How does a binder grip a patch of protein where glycine-rich loops offer little but backbone, and neighboring helices mix charged side chains with aromatic ones? That is the problem posed by this site on MabA, a 3-oxoacyl-[acyl-carrier-protein] reductase from Nocardia flavorosea. The binder is a nanobody of 112 residues. All structures and outcomes here come from computation, and none from experiment.

The target sequence: MTGTRLAGKTVLVTGVGQGIGRGTALALAKEGAQVVLCGRTKSKCDAVVGEFESFGGVGLSLACDVANRADVDRTVAAAVEHFGALDGLVNNAAGSVHRLLADTTDEDVD

The starting nanobody: EVQLVESGGGLVQAGGSLRLSCVASGITIRNSNLAWYRQPPGNERDWVATIIRDRINYADSVKGRFTVSRDNAKNTLYLQMNSLEPEDTATYYCWDNNRNIWGQGTLVTVSS

A model of the two together, with the target as the first chain:
């Protein structure tokens, strides 16, 4: 871990098995974020969490189909239970990361 | 207010052991993402170990010699350091990632 810019922040990253999601997840973890990873193949998410742990990062991996509301609800609940909060979302499945993160963060704030 | 206070540092000969404590106040550490870091003299702070829930990870340089544990009843994080080497000389800090709070550190000096 090379920084603390995102310490105390928990970020959900979707679409990890699609390459871009892995790179984004690693960058967030290197800045101190607690990273929740979801994708259709849990073992790919597990491998990325293993990469975090090699430099002192932390993550939580879940199998999650982002088109399935029950999967998404379960993933959000697990993130909050495990890390105490969910502060951001990076959605790699369908488009612009900036737009989706802003919209989802507003909806996730209590 | 949240505080982390490390203790247990001191002078020890190579091959010896020490146990460090990090007592938390103002929070319950049961589900916190906690870590030990160390800063050798004249160097940057290095990661030592991380604990969150039931997962513990160690830096390669300490694996097999250092053990992290957490006592939720005492709200305390521990670092058991065995087979100490002069290269382990550093100020040791505990860190709560969730709140980005550091302790003030405890000095460990390992003499040859």
């Amino acid at each position: 871990m090379t920084g603390t810019r995102l310490a105390g922040k928990t970020v959900l990253v979707t679409g990890v098995g699609q390459g871009i999601g892995r790179g984004t997840a690693l960058a967030l973890a290197k800045e101190g974020a607690q990273v929740v990873l979801c994708g259709r193949t849990k073992s790919k998410c597990d491998a990325v969490v293993g990469e975090f742990e090699s430099f002192g990062g932390v993550g939580l991996s879940l199998a999650c189909d982002v088109a399935n509301r029950a999967d998404v609800d379960r993933t959000v609940a697990a993130a909050v239970e495990h890390f105490g909060a969910l502060d951001g979302l990076v959605n790699n499945a369908a488009g612009s990361v900036h737009r989706l993160l802003a919209d989802t963060t507003d909806e996730d704030v209590d | 207010e949240v505080q982390l206070v490390e203790s247990g540092g001191g002078l020890v000969q190579a091959g010896g052991s020490l146990r460090l404590s990090c007592v938390a106040s103002g929070i319950t550490i049961r589900n916190s993402n906690l870590a030990w870091y160390r800063q050798p003299p004249g160097n940057e702070r290095d990661w030592v170990a991380t604990i969150i829930r039931d997962r513990i990870n160690y830096a390669d340089s300490v694996k097999g010699r250092f053990t992290v544990s957490r006592d939720n009843a005492k709200n305390t994080l521990y670092l058991q350091m065995n087979s100490l080497e002069p290269e382990d000389t550093a100020t040791y800090y505990c860190w709560d990632n969730n709140r980005n709070i550091w302790g003030q550190g405890t000095l460990v000096t390992v003499s040859s």

Numbering runs sequentially along each chain, not by an antibody scheme. Every swap is in the nanobody, and each candidate is built on and compared with the baseline, the best design so far, which changes only when a candidate beats it.

The first candidate is N33Y, in CDR1, where the asparagine rests against target V58. Once the swap is introduced, the nanobody is predicted to bind more weakly. It can no longer be placed reliably on the target, perhaps because a rigid ring is too bulky for the space an amide occupied.

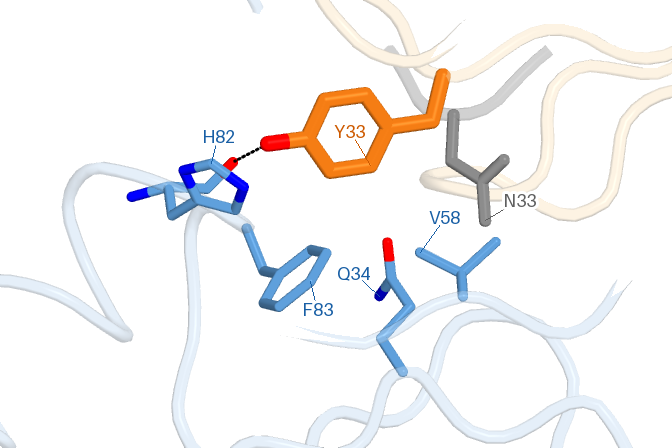
N33Y near target Q34, V58, H82 and F83, with the old side chain in gray, the new one in orange and target residues in blue. The close-ups each come from a single predicted structure, whose polar contacts are dashed; some don't hold up in repeat predictions, and the text doesn't count them.

R53G/N97D alters two loops. In CDR2, R53 lies against target H82 and hydrogen-bonds to it and to the E81 backbone; in CDR3, N97 bonds to the backbone of target G8 and G32. With both swaps in place, the modelled binder falls far short of the baseline. Its position is uncertain. Glycine removes a whole side chain, and aspartate cannot donate hydrogen bonds as an amide does, so either could be responsible.

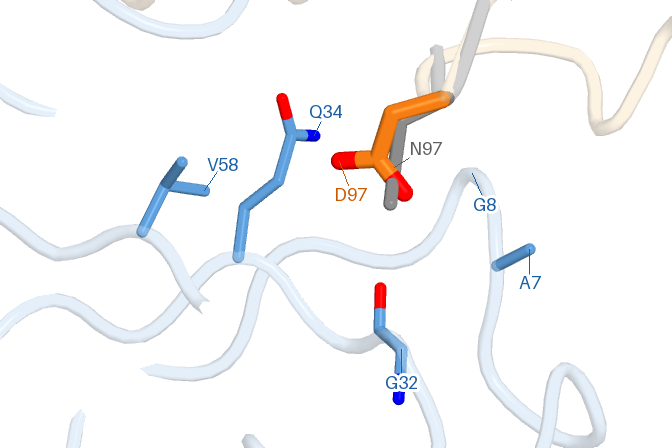
N97D, overlaid on the baseline's pose, near target A7, G8, G32, Q34 and V58.

N57W/N98S replaces a CDR2 residue touching target E53 and a CDR3 residue hydrogen-bonded to target Q34. Its predicted affinity comes out behind the baseline's. No dependable complex emerges, though tryptophan may be too large, or serine too short to reach Q34.

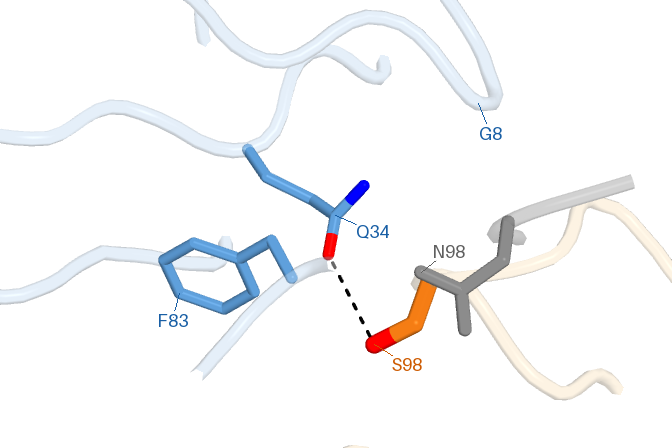
N98S near target G8, Q34 and F83.

N57W alone changes just the asparagine beside target E53. Once it is introduced, the nanobody becomes a weaker binder in the model, again without a settled position. Tryptophan is therefore enough to cause a loss, possibly because its double ring fits poorly here.

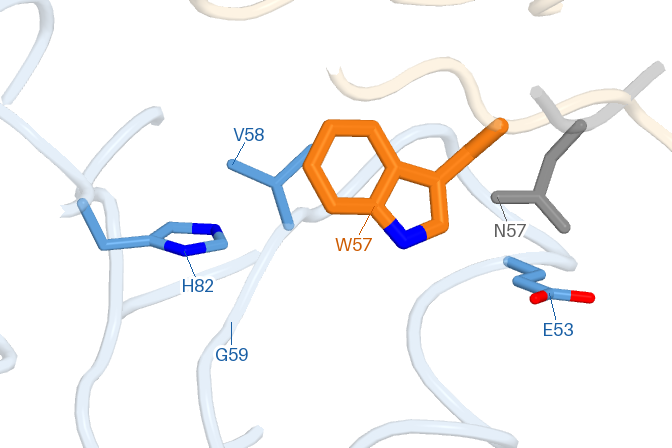
N57W near target E53, V58, G59 and H82.

R55S/N100S changes the CDR2 arginine that forms a salt bridge with target E53 and the CDR3 asparagine that sits against target A7. With these serines in place, the binder is predicted to underperform the baseline badly. Its contacts cannot be trusted. Losing the charge pair is a plausible cause, but the swaps are not separated.

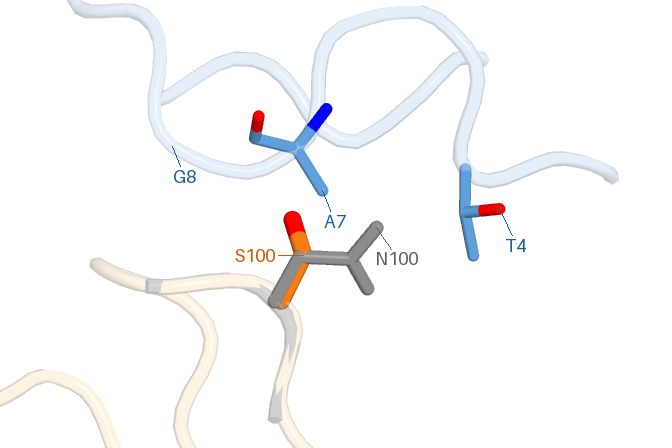
N100S, overlaid on the baseline's pose, near target T4, A7 and G8.

R53K/N57L replaces the arginine at target E81 and H82 and the asparagine at target E53. Its computed affinity comes out ahead, and both swaps enter the baseline. K53 keeps the E81 backbone bond and still lies against H82, though without hydrogen-bonding to it. L57 touches E53, while binder N33 loses contact with target V58. These contacts do not explain the gain, although leucine may suit the nonpolar stem of the glutamate.

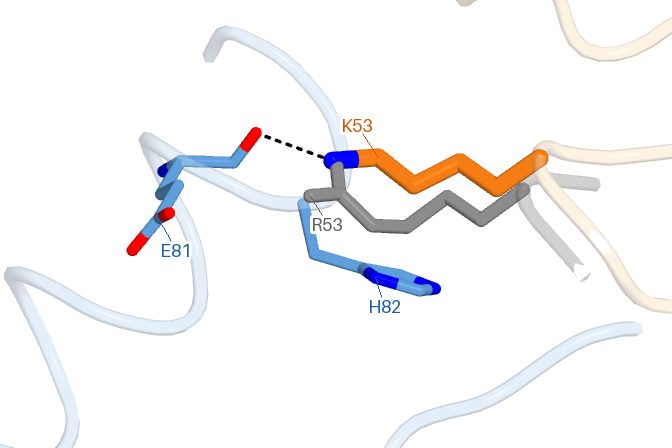
R53K near target E81 and H82.

In I52Y/N100D, the CDR2 isoleucine being replaced touches target F83, and the asparagine touches target A7. Once the pair is introduced, predicted binding tightens, and both swaps are carried forward. Y52 spreads across target V58, H82 and F83 and hydrogen-bonds to the H82 backbone, while D100 simply stays against A7. The ring's broader coverage looks like the source of the gain.

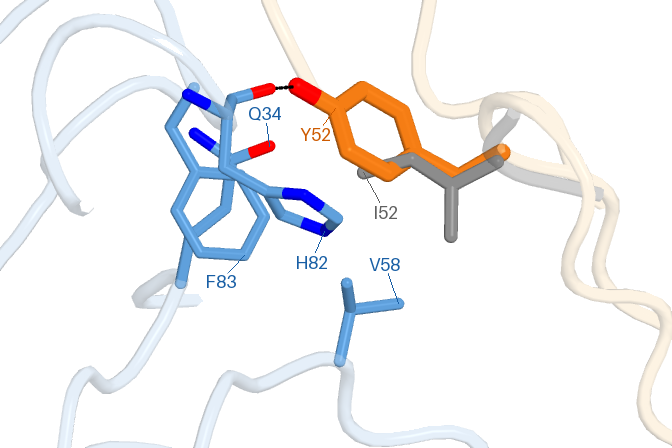
I52Y near target Q34, V58, H82 and F83.

Y52I takes that ring away from target V58, H82 and F83 while keeping binder D100. With isoleucine back in place, the modelled binder greatly underperforms the baseline. I52 reaches V58 and F83 but has no hold on H82. This reversal isolates position 52 and supports crediting tyrosine for the previous gain.

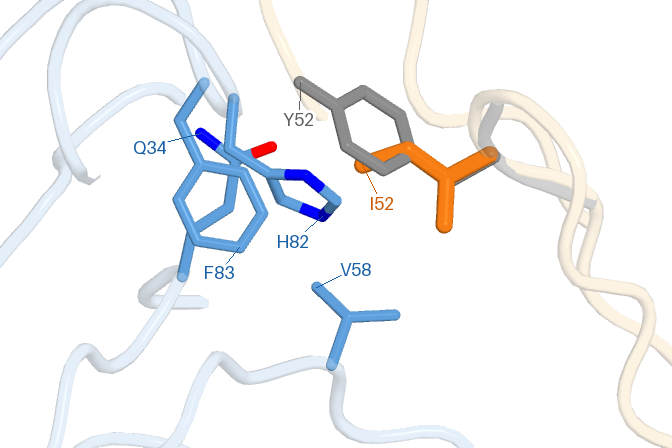
Y52I near target Q34, V58, H82 and F83.

T50Q/D100S changes a CDR2 threonine that only grazes target G56 and V58, along with the aspartate on target A7. Predicted affinity comes out far behind the baseline. The binding geometry is unresolved; glutamine may need more room than threonine, but the serine could also contribute.

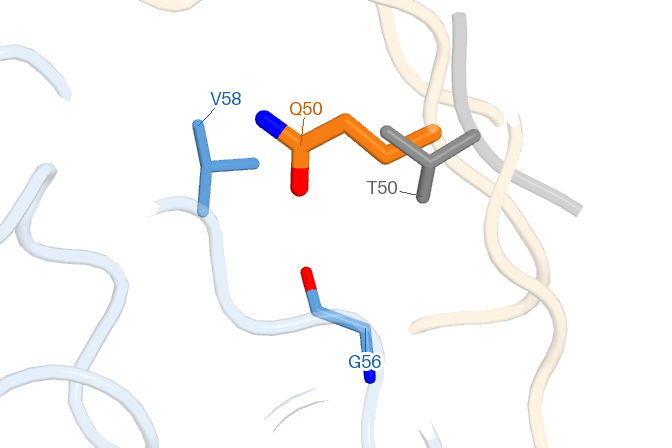
T50Q near target G56 and V58.

T50R changes only that threonine at the edge of target G56 and V58. Once arginine is introduced, the nanobody is expected to bind much more weakly. R50 bonds to the G56 backbone and presses on V58, and binder N33 gains a bond to target Q34. However, binder Y52 loses target F83, and binder N97 loses a bond to the target G8 backbone. A long side chain seems to gain local contacts by disturbing more valuable ones.

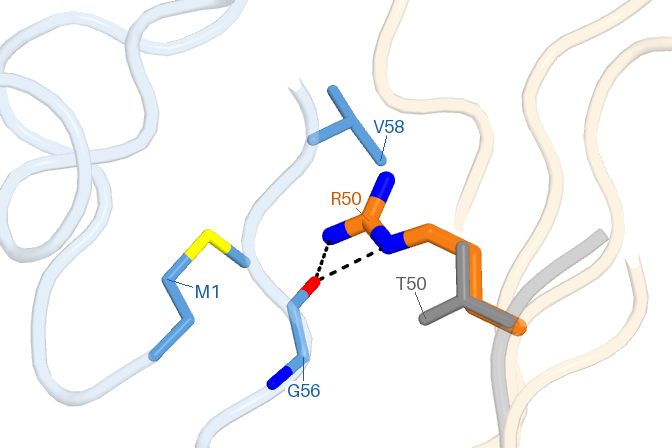
T50R near target M1, G56 and V58.

N97R/D100W replaces two CDR3 residues that touch target A7, with N97 also bonded to the backbone of target G8 and G32. With these in place, the binder trails the baseline by a wide computed margin. No reliable arrangement is found, perhaps because the larger side chains keep CDR3 from approaching the target backbone.

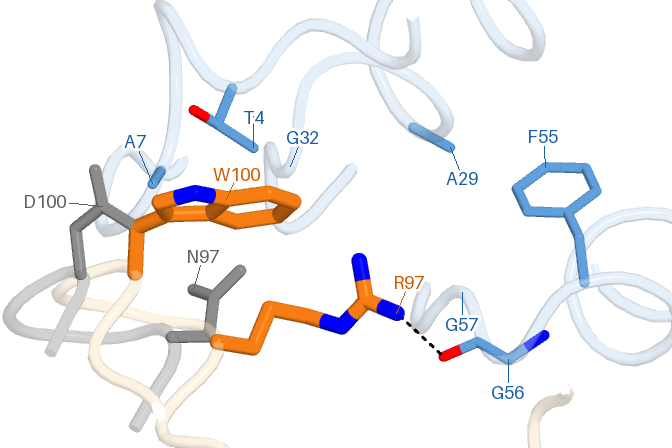
N97R/D100W near target residues including T4, A7, G32 and F55.

Y52T/R55N replaces the ring on target V58, H82 and F83 and the arginine paired with target E53. Set against the baseline, its predicted affinity is far lower. Where it would sit is unclear. Both the aromatic surface and the positive charge are gone, and the loss cannot be divided between them.

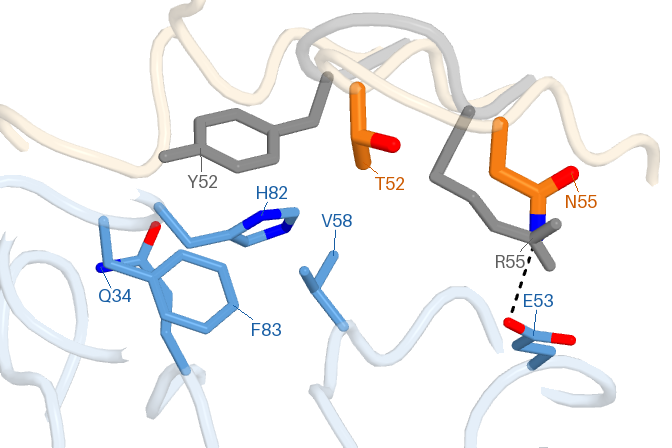
Y52T/R55N near target Q34, E53, V58, H82 and F83.

L57Y/N98R changes the leucine on target E53 and an asparagine that now only brushes target G8 and Q34. Once both are introduced, modelled binding becomes much weaker. Y57 still meets E53, and R98 skims G8, so the contacts say little about why. A poor fit for large rings at 57 would agree with N57W, but arginine may share the blame.

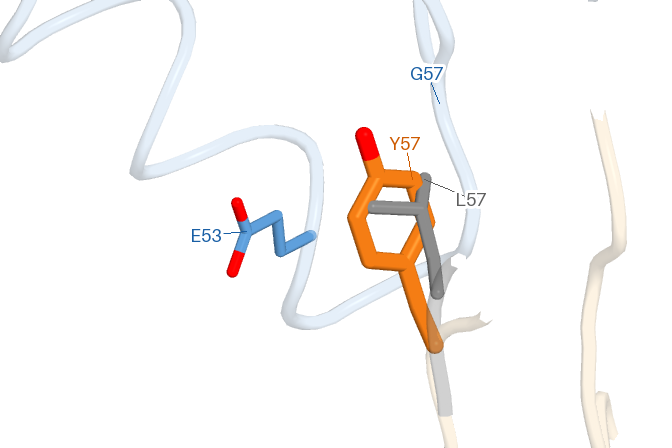
L57Y near target E53 and G57.

Y52F removes the hydroxyl from the tyrosine that covers target V58, H82 and F83 and bonds to the H82 backbone. With phenylalanine in place, the binder is predicted to outperform the baseline, and the swap is kept. F52 covers the same residues without that bond. Elsewhere, binder N33 bonds to target Q34, binder T50 bonds to the target G56 backbone, and binder L57 reaches G56, while binder W95 leaves target M1. Shedding the hydroxyl may let the surrounding interface settle more comfortably.

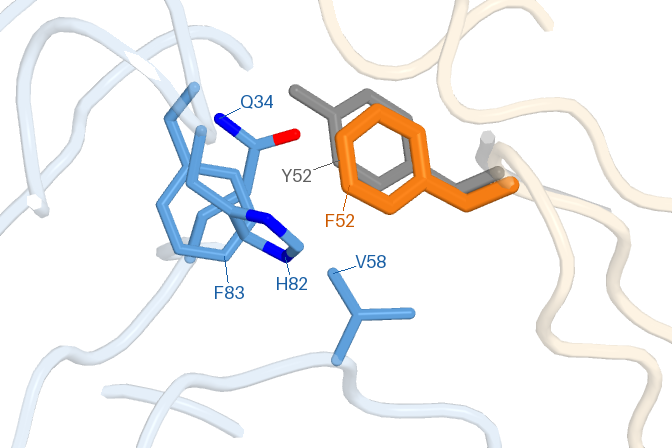
Y52F near target Q34, V58, H82 and F83.

D54E lengthens a CDR2 residue with no persistent target contact. Its computed affinity comes out even with the baseline, so D54 stays. The glutamate finds no partner either, as might be expected when the same charge remains outside the interface.

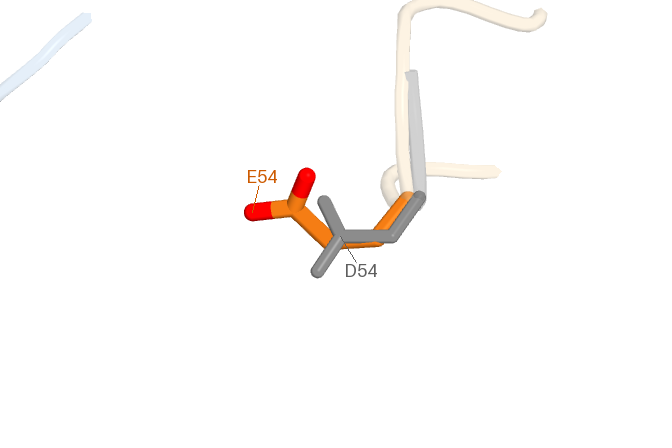
D54E, with no target residue close enough to be drawn.

F52L puts a branched aliphatic side chain where the ring meets target V58, H82 and F83. Once it is introduced, the nanobody becomes a far weaker binder by prediction, with no well-defined placement. Together with Y52I, this suggests that being hydrophobic is not enough here, and that the patch favors a broad, flat ring.

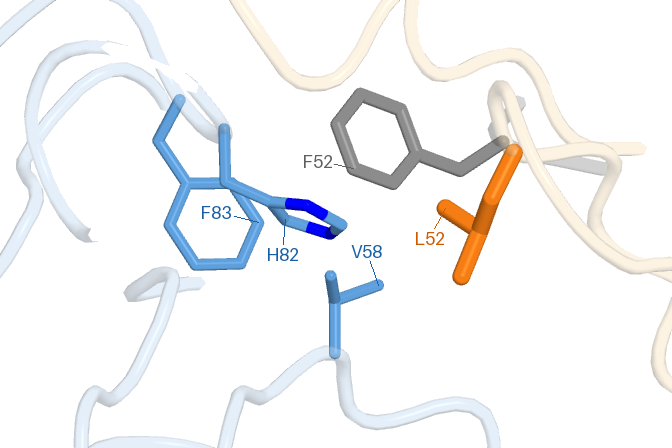
F52L near target V58, H82 and F83.

R30S/D100N changes a CDR1 arginine that makes no lasting contact and the aspartate beside target A7. With both in place, the modelled binder roughly matches the baseline, and neither is kept. S30 stays clear of the target and N100 still touches A7, suggesting that the charge at 100 matters little.

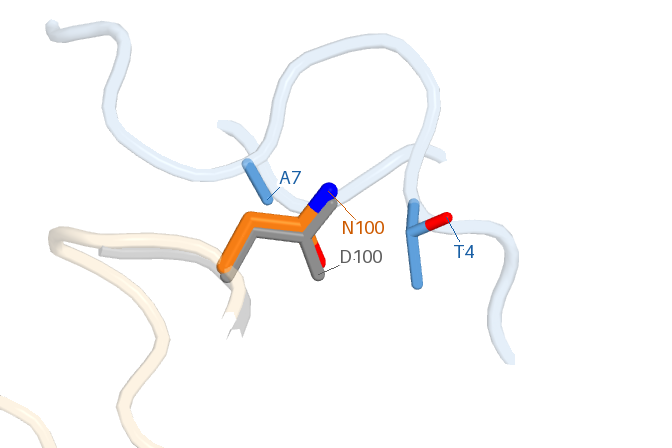
D100N near target T4 and A7.

N33Q/D100N repeats that swap beside target A7 and extends the amide that bonds to target Q34 and rests on V58. Predicted affinity comes out about even, leaving the baseline unchanged. Q33 and N100 preserve their positions' contacts, although binder W47 loses target S54 and binder N98 loses its bond to Q34. Position 33 appears to accept a longer amide more readily than a ring.

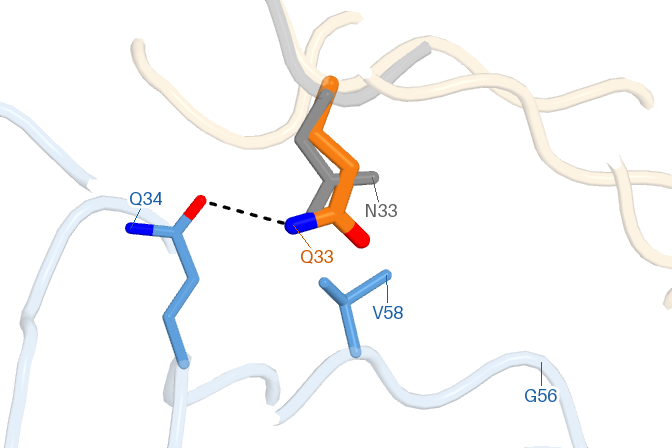
N33Q near target Q34, G56 and V58.

L57G removes the side chain lying across target E53 and G56. Once glycine is introduced, predicted binding weakens. The binder's G57 scarcely reaches E53, and new packing of binder T50 against G56 does not compensate. Leucine probably supplies useful nonpolar surface without the bulk of tryptophan, though glycine may also loosen the loop.

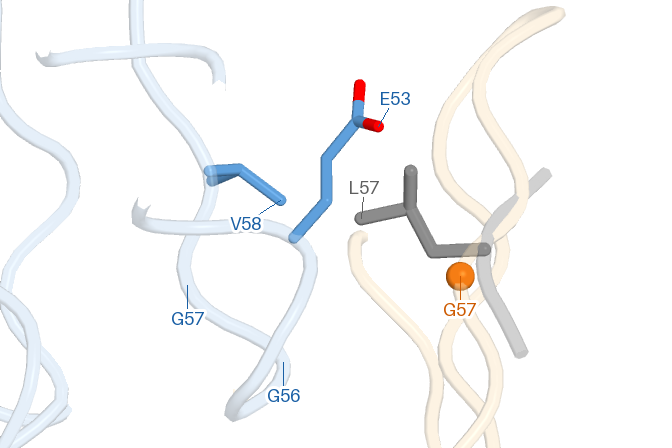
L57G near target E53, G56, G57 and V58.

The best design overall is the one produced by Y52F, which differs from the start by I52F/R53K/N57L/N100D. It is predicted to bind far better than the starting nanobody, and its interface is modelled with confidence.

Its sequence: EVQLVESGGGLVQAGGSLRLSCVASGITIRNSNLAWYRQPPGNERDWVATIFKDRILYADSVKGRFTVSRDNAKNTLYLQMNSLEPEDTATYYCWDNNRDIWGQGTLVTVSS

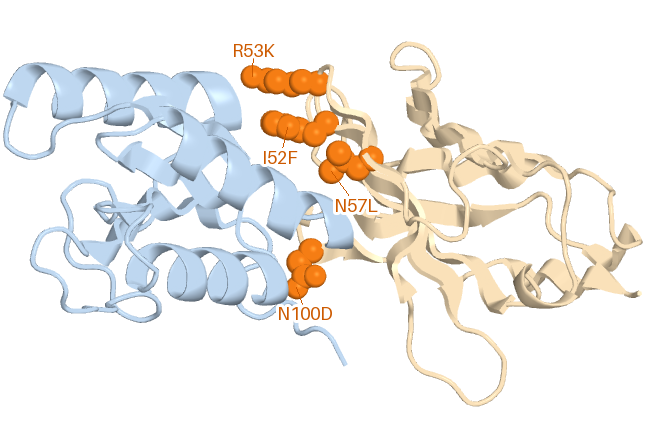
The whole final complex, with the target in pale blue, the binder in pale orange and the side chains that differ from the start as orange spheres.

What the predictions favor most clearly is an aromatic ring at binder position 52, covering target V58, H82 and F83, with phenylalanine ahead of tyrosine. Around it they favor a medium-sized hydrophobic residue at 57 against target E53 and G56, and a small threonine at 50 bonded to the G56 backbone. The best design also has lysine at 53, now bonded to the target H82 backbone, and arginine at 55, paired with target E53, though neither position is ever changed alone.

The rest of the modelled interface rests on amides and on tryptophans that are never varied. Binder N97 bonds to the backbone of target G8 and G32, and binder N33 and N98 bond to target Q34. Framework W47 covers target S54, F55 and G56, while W95 in CDR3 covers target T4 and A7. There appears to be latitude at binder positions 30 and 54, for glutamine at 33, and for either aspartate or asparagine at 100.

The predictions argue against leucine or isoleucine at 52, arginine at 50, tyrosine at 33, and tryptophan or glycine at 57. Less directly, since the evidence comes from paired swaps, they also discourage giving up the salt bridge at 55 or the backbone-binding amide at 97.